Designing an antibody against a Bacillus ArsR-type protein

How does an antibody grip a surface where greasy side chains sit among polar and charged ones? It has to cover the former while compensating the latter for any water they lose. That is the problem posed by our target, an HTH arsR-type domain-containing protein from Bacillus. Every structure and binding outcome here is a computed prediction rather than a measurement.

The target sequence is: MTMYKSEMKKSVITEEDVDMLKIMAHPIRLQIINELIQYKKCNVTQLMELLKIPQSIVSQHLSKMRGKVLKAERKGLEMYNYITNLKASQIVGILGL

The starting antibody Fv is: VH: QVQLVQSGAEVKKPGSSVKVSCKASGGTLKRSSVNWVRQAPGQGLEWMGGIIPVLDTTNYAQKFQGRVTITADKSTSTAYMELSSLRSEDTAVYYCARVRLFPFTLAYAMDVWGQGTTVTVSS VL: QSVLTQPPSASGTPGQRVTISCSGSSSNIGSEGVNWYQQLPGTAPKLLIYDNNKRPSGVPDRFSGSKSGTSASLAISGLQSEDEADYYCAAWDSSTDSWVFGGGIKLTVL

Computed backbone of the complex, before any changes:
Amino acid sequence: MTMYKSEMKKSVITEEDVDMLKIMAHPIRLQIINELIQYKKCNVTQLMELLKIPQSIVSQHLSKMRGKVLKAERKGLEMYNYITNLKASQIVGILGL
Amino acid sequence: QVQLVQSGAEVKKPGSSVKVSCKASGGTLKRSSVNWVRQAPGQGLEWMGGIIPVLDTTNYAQKFQGRVTITADKSTSTAYMELSSLRSEDTAVYYCARVRLFPFTLAYAMDVWGQGTTVTVSS
Amino acid sequence: QSVLTQPPSASGTPGQRVTISCSGSSSNIGSEGVNWYQQLPGTAPKLLIYDNNKRPSGVPDRFSGSKSGTSASLAISGLQSEDEADYYCAAWDSSTDSWVFGGGIKLTVL
């Protein structure tokens, strides 16, 4: 029986992964992330209607997540938010949201 | 299993309009979008636009902006595509398709298609 | 004129492996997942591959996809006569906020 050298996948927990988890750890933020991945992108008004949460609260949470787990782009006169982090999508999928 | 059933074939004159329906059966269009793709005879697939019914949000290909109107009736799980100012080059098969998010991904694809609606524009 | 570029046709014999290419740009294939659709003669398109290389339920594992940079490939191994169809690559284009397709490739099984 020939001994095979097993390939060990090195798993490194990054500072970026920890920051992502800290940012996501809020009920409203998890709900926002879920809607953003579901519809690819949403503006603040759409998130207000989907979640039934006041605009100021939605905007506050979006601001805390921007540059960490989501990005924004301008389309005409509206600002649209979208998720680019695959790990965030996978976590939301595990949570069954 | 969701199925998309489209309205029947249409014969139209130049300058008129056509409205094609797309009804979901065996499920709902909840949390998805309905997209319209056409195919002229012997040609490829061409995206026209789509709607997210729960958000009443539409998105149109630039080529069709101003001529296409896409709507949805959530109560009947039916989407509609209306194309105005018809020309002979609008002769095509018009498909509706559902775009869904695949679990554990950021991937979206047209996973369910209607049977197609033939629209013939001739004088 | 399609936004994504595909050769117009390809052919193979039963049992062979055929590779179908698709070329795009940084705003579509370069940054978004590639989907492949099969269209049998006289029928609606059917999703064959999503997210570059994933198969929906019911698609045989002899269909495989890959992506490198702004190019994508669909491979069909163990070619069968029922694989004779048109094949389209597709992706979201973030610069135009639209779905874009290749021009389609007619695969003939000889």

Antibody residues carry HC for heavy chain or LC for light chain, and all others belong to the target. Numbering is sequential along each chain rather than by an antibody scheme.

At the start, the second HC binding loop gathers around target Tyr39. The third reaches from Ile37 to the helix carrying Ser89 and Ile94, while the LC loops face Lys40, Lys41 and Lys75. This design is our initial running best.

We begin with HC Leu55 to Phe, which ranks far lower. The leucine, in the second loop, nestles against Tyr39, Gln46 and Leu50, whereas the variant has no reliable binding pose. A larger, rigid ring may simply not fit there.

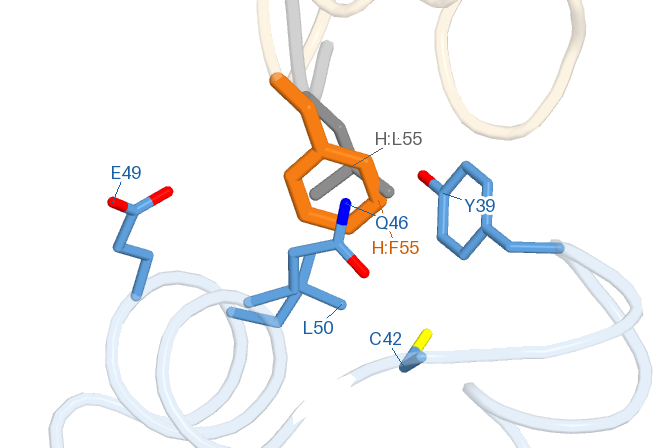
HC Leu55 to Phe is shown near target Tyr39, Gln46 and Leu50, with the old side chain gray, the new one orange and target residues blue. The close-ups each come from a single predicted structure, whose polar contacts are dashed; the discussion ignores those that don't recur across predictions.

With HC Thr57 to His and HC Leu101 to Ile together, predicted affinity falls sharply. The threonine hydrogen-bonds to Gln46, and the leucine, in the third loop, rests on Ile37. The new complex is too uncertain to read, and neither substitution can be blamed alone.

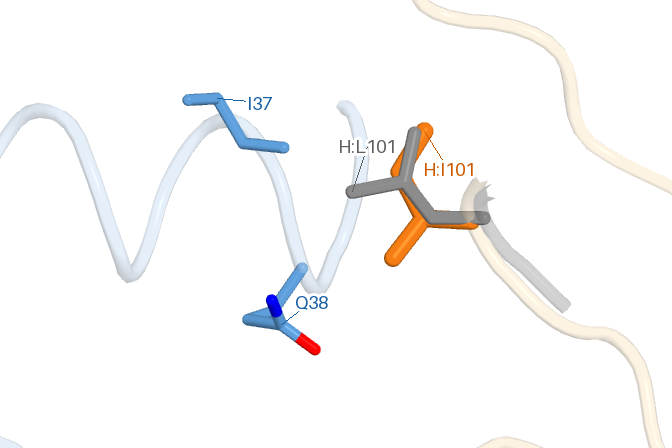
HC Leu101 to Ile is shown beside target Ile37 and Gln38.

HC Thr105 to Lys scores far below the running best. This third-loop threonine makes a backbone hydrogen bond with Ser89, and the variant cannot be placed with confidence. Lysine has the same backbone atoms, so its long, charged side chain presumably disturbs the loop's approach.

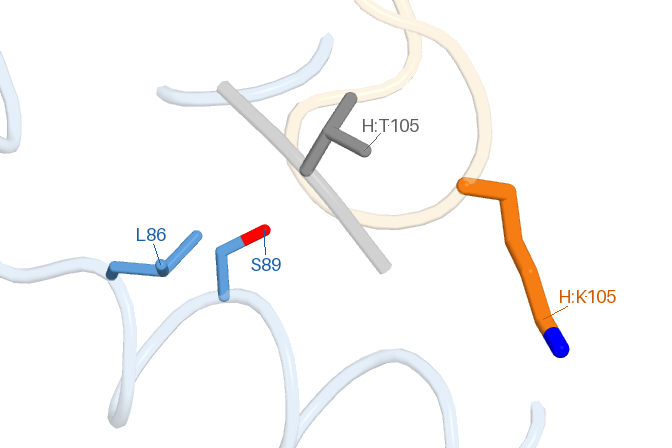
HC Thr105 to Lys is laid onto the earlier pose, near target Leu86 and Ser89.

Combining HC Leu101 to Gly with HC Leu106 to Met is predicted to destabilize the complex greatly. Both leucines touch Ile37, and HC Leu106 also meets Thr84, Leu86 and Ser89. No dependable pose emerges for the variant. Lost packing or a floppier loop could be responsible, but the substitutions cannot be separated.

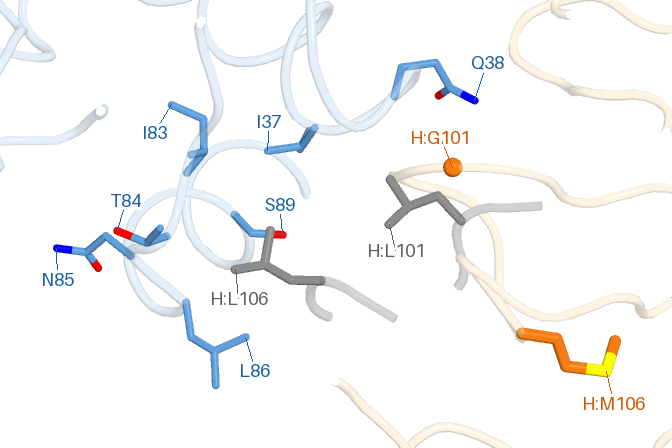
HC Leu101 to Gly and HC Leu106 to Met are overlaid on the earlier pose, near target Ile37, Thr84, Leu86 and Ser89.

With LC Trp92 to Glu, the modelled interaction gets stronger. The tryptophan, in the third LC loop, lies against Lys40. Glutamate keeps that contact and adds a salt bridge, suggesting that pairing with the lysine's charge is worth more than a broad ring. An unfavorable approach of LC Asp97 to Glu73 also disappears. This variant becomes the running best.

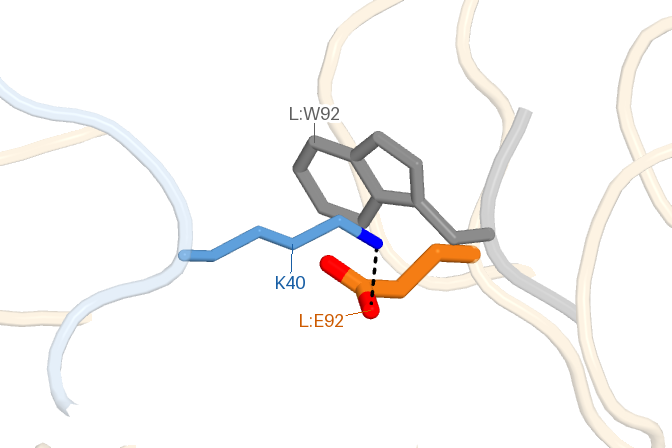
LC Trp92 to Glu is shown beside target Lys40.

HC Tyr108 to Leu makes the modelled interaction much weaker. This third-loop tyrosine leans on Lys40 and hydrogen-bonds to the backbone of Ile37. Leucine offers neither ring nor hydroxyl, which may be why the variant finds no convincing pose.

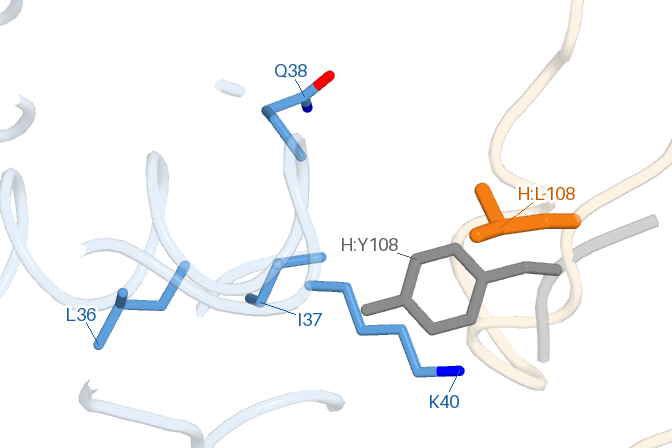
HC Tyr108 to Leu is shown near target Ile37 and Lys40.

A variant with LC Gly33 to Ser and LC Ser98 to Ala ranks higher. These positions, in the first and third LC loops, make no consistent target contact before or after. Elsewhere, HC Arg31 trades a backbone hydrogen bond with Gln38 for a bond to the backbone of Leu97, Ile37 gains contact with HC Tyr108 but loses HC Leu106, and LC Asp97 nears Glu73 again. These mixed shifts do not clearly explain the gain. Both substitutions join the running best, with neither credited alone.

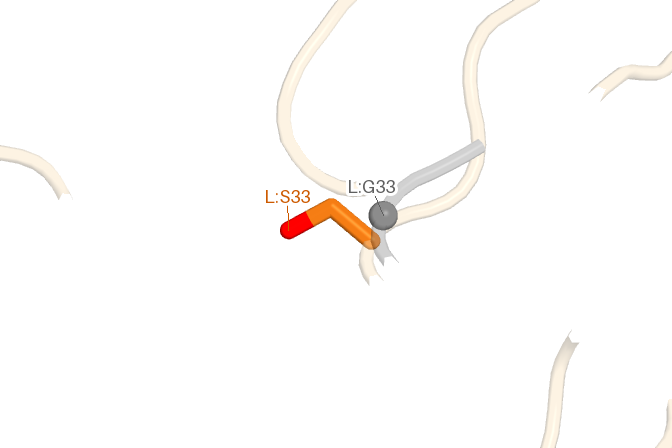
LC Gly33 to Ser is shown, with no target residue near enough to draw.

HC Arg31 to Lys leaves predicted affinity about where it was. The arginine, in the first loop, touches Gln38 and makes backbone hydrogen bonds with Tyr39 and Leu97. Lysine keeps only the Gln38 contact, so those bonds seem to contribute little. The running best retains arginine.

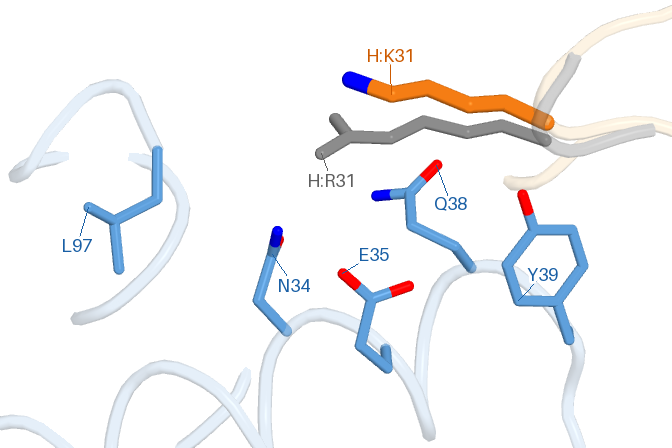
HC Arg31 to Lys is shown near target Gln38, Tyr39 and Leu97.

HC Tyr108 to Gln ranks far lower. Glutamine still reaches Lys40, but loses both the packing against Ile37 and the bond to its backbone. Taken with the leucine result, this suggests that the site needs tyrosine's combination of a flat ring and a distant hydroxyl.

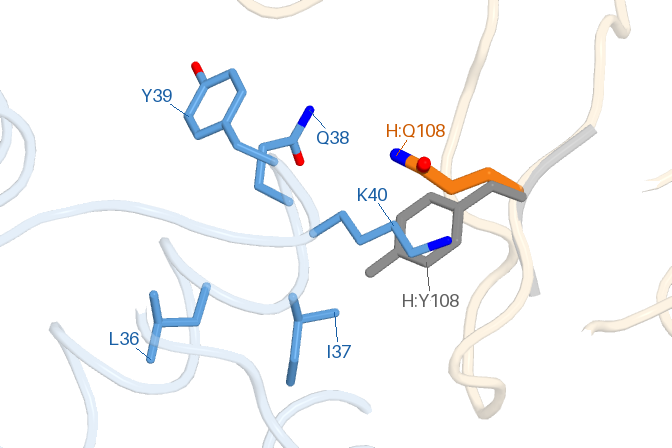
HC Tyr108 to Gln is shown near target Ile37, Tyr39 and Lys40.

For HC Phe104 to Ala, predicted affinity falls steeply. The third-loop ring covers Gln90, Gly93 and Ile94, where glycine's lack of a side chain probably lets it lie close to the helix. Alanine makes no lasting contact, and neighboring HC Thr105 loses its bond to Ser89.

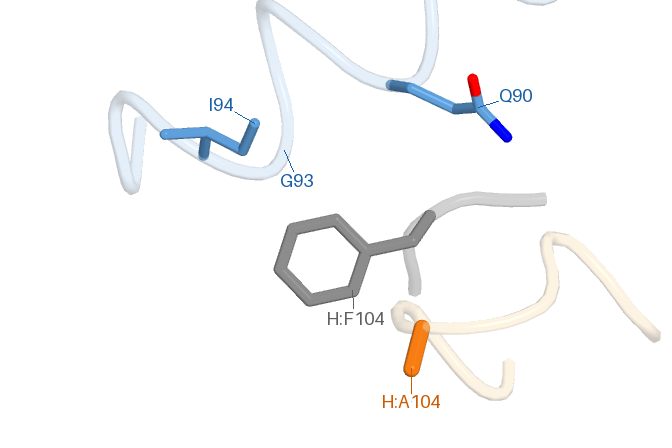
HC Phe104 to Ala is shown beside target Gln90, Gly93 and Ile94.

HC Val54 to Pro with HC Leu106 to Ile scores far below the running best. Proline preserves the valine's contact with Tyr39. The leucine, however, spans Ile83, Thr84, Leu86 and Ser89, while isoleucine reaches only Leu86. Branching nearer the backbone may spoil the fit, although proline could share the blame.

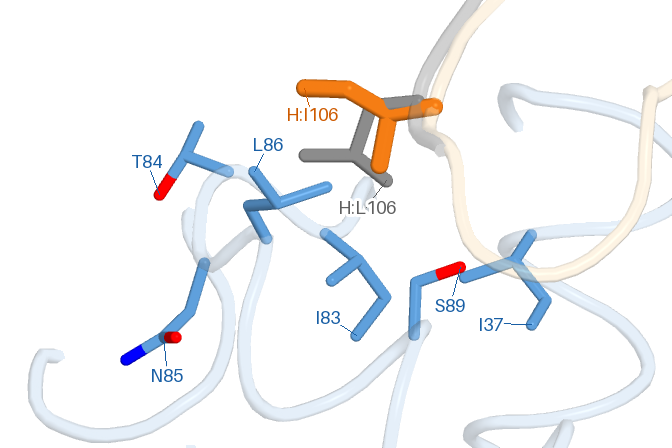
HC Leu106 to Ile is shown among target Ile83, Thr84, Leu86 and Ser89.

When HC Arg31 to Lys is paired with LC Asp97 to Asn, the modelled interaction gets weaker. The lysine keeps Gln38 and Tyr39 but lets go of Leu97. The aspartate forms salt bridges with Lys41 and Lys75, which neutral asparagine only grazes. Since the HC substitution alone makes little difference, the lost negative charge is the likely cause, even with Glu73 nearby.

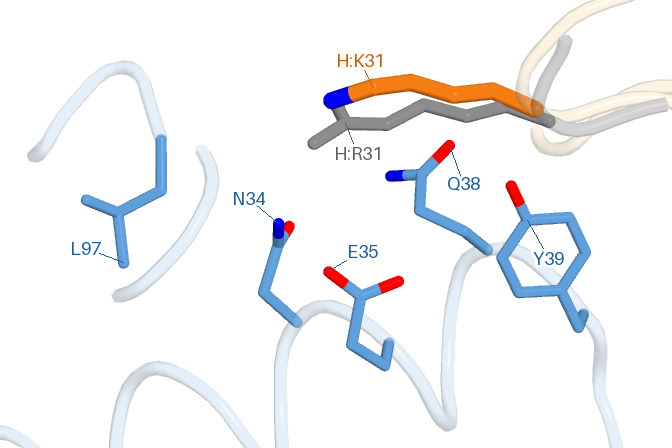
HC Arg31 to Lys is shown with target Glu35, Gln38, Tyr39 and Leu97.

LC Glu92 to Lys is predicted to destabilize the complex severely. The glutamate forms a salt bridge with Lys40, whereas the variant has no trustworthy pose. Repulsion between the lysines is a natural inference, and fits the order here: glutamate above tryptophan, and lysine far below glutamate.

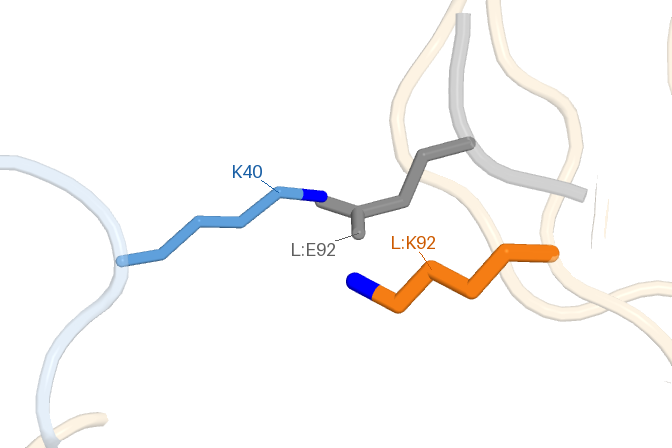
LC Glu92 to Lys is shown beside target Lys40.

HC Ser33 to Ile with HC Leu101 to Phe ranks about level with the running best. The first-loop isoleucine gains a contact with Tyr39 that serine lacks, and phenylalanine keeps the leucine's contact with Ile37. Meanwhile HC Leu55 leaves Tyr39, and the backbone bond with Ser89 passes from HC Thr105 to HC Pro103. Gains and losses may cancel, and neither substitution is kept.

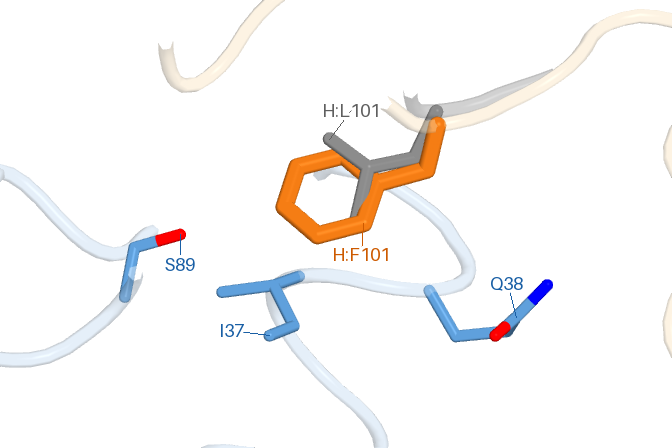
HC Leu101 to Phe is shown near target Ile37, Gln38 and Ser89.

With HC Leu101 to His, predicted affinity rises sharply. Histidine sits against Ile37 just as leucine does, and HC Leu106 loses touch with Ser89, so the contacts do not explain the gain. A compact polar ring may suit these partly polar surroundings, but that is conjecture. The substitution is carried forward.

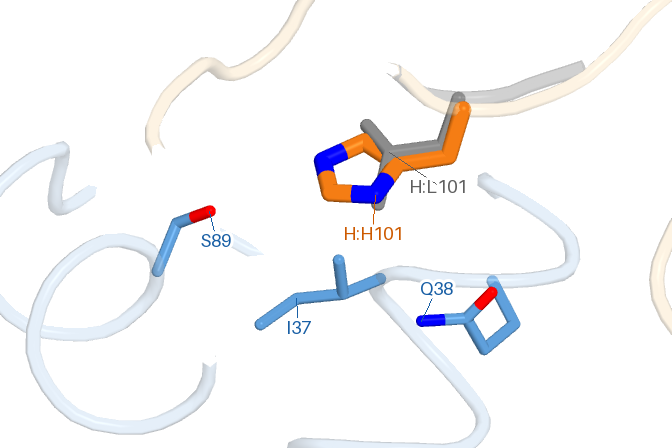
HC Leu101 to His is shown near target Ile37, Gln38 and Ser89.

That variant is the overall best, and ranks far higher than the start, with a confidently predicted interface. It combines LC Trp92 to Glu, LC Gly33 to Ser, LC Ser98 to Ala and HC Leu101 to His.

Its sequence is: VH: QVQLVQSGAEVKKPGSSVKVSCKASGGTLKRSSVNWVRQAPGQGLEWMGGIIPVLDTTNYAQKFQGRVTITADKSTSTAYMELSSLRSEDTAVYYCARVRHFPFTLAYAMDVWGQGTTVTVSS VL: QSVLTQPPSASGTPGQRVTISCSGSSSNIGSESVNWYQQLPGTAPKLLIYDNNKRPSGVPDRFSGSKSGTSASLAISGLQSEDEADYYCAAEDSSTDAWVFGGGIKLTVL

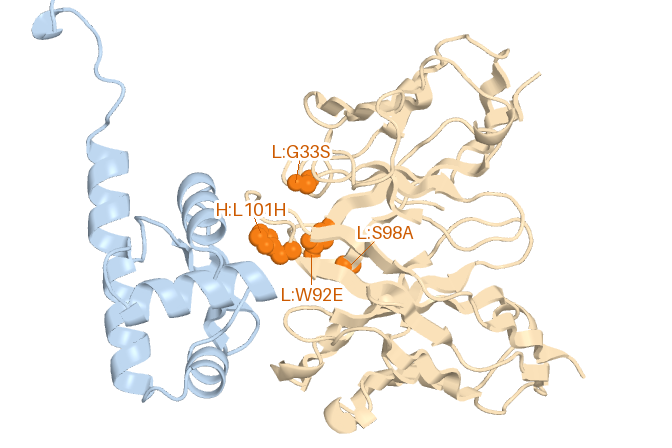
The whole final complex has the target in pale blue and the antibody in pale orange, with side chains that differ from the start as orange spheres.

So what does this target want? The predictions favor acidic side chains facing its lysines, with LC Glu92 joining LC Glu32 at Lys40, and LC Asp97 meeting Lys41 and Lys75. They favor rings in the third HC loop: HC Phe104 over Gly93, HC Tyr108 bonded to the Ile37 backbone, and HC His101 against Ile37. They also support leucine at HC position 55 and threonine at HC position 105. HC Leu106, LC Ser33 and LC Ala98 look worth keeping, though the evidence comes only from paired substitutions, while HC position 31 tolerates arginine or lysine.

The predictions disfavor lysine at LC position 92 or HC position 105, phenylalanine at HC position 55, neutralizing LC Asp97, and removing the ring of HC Phe104 or HC Tyr108.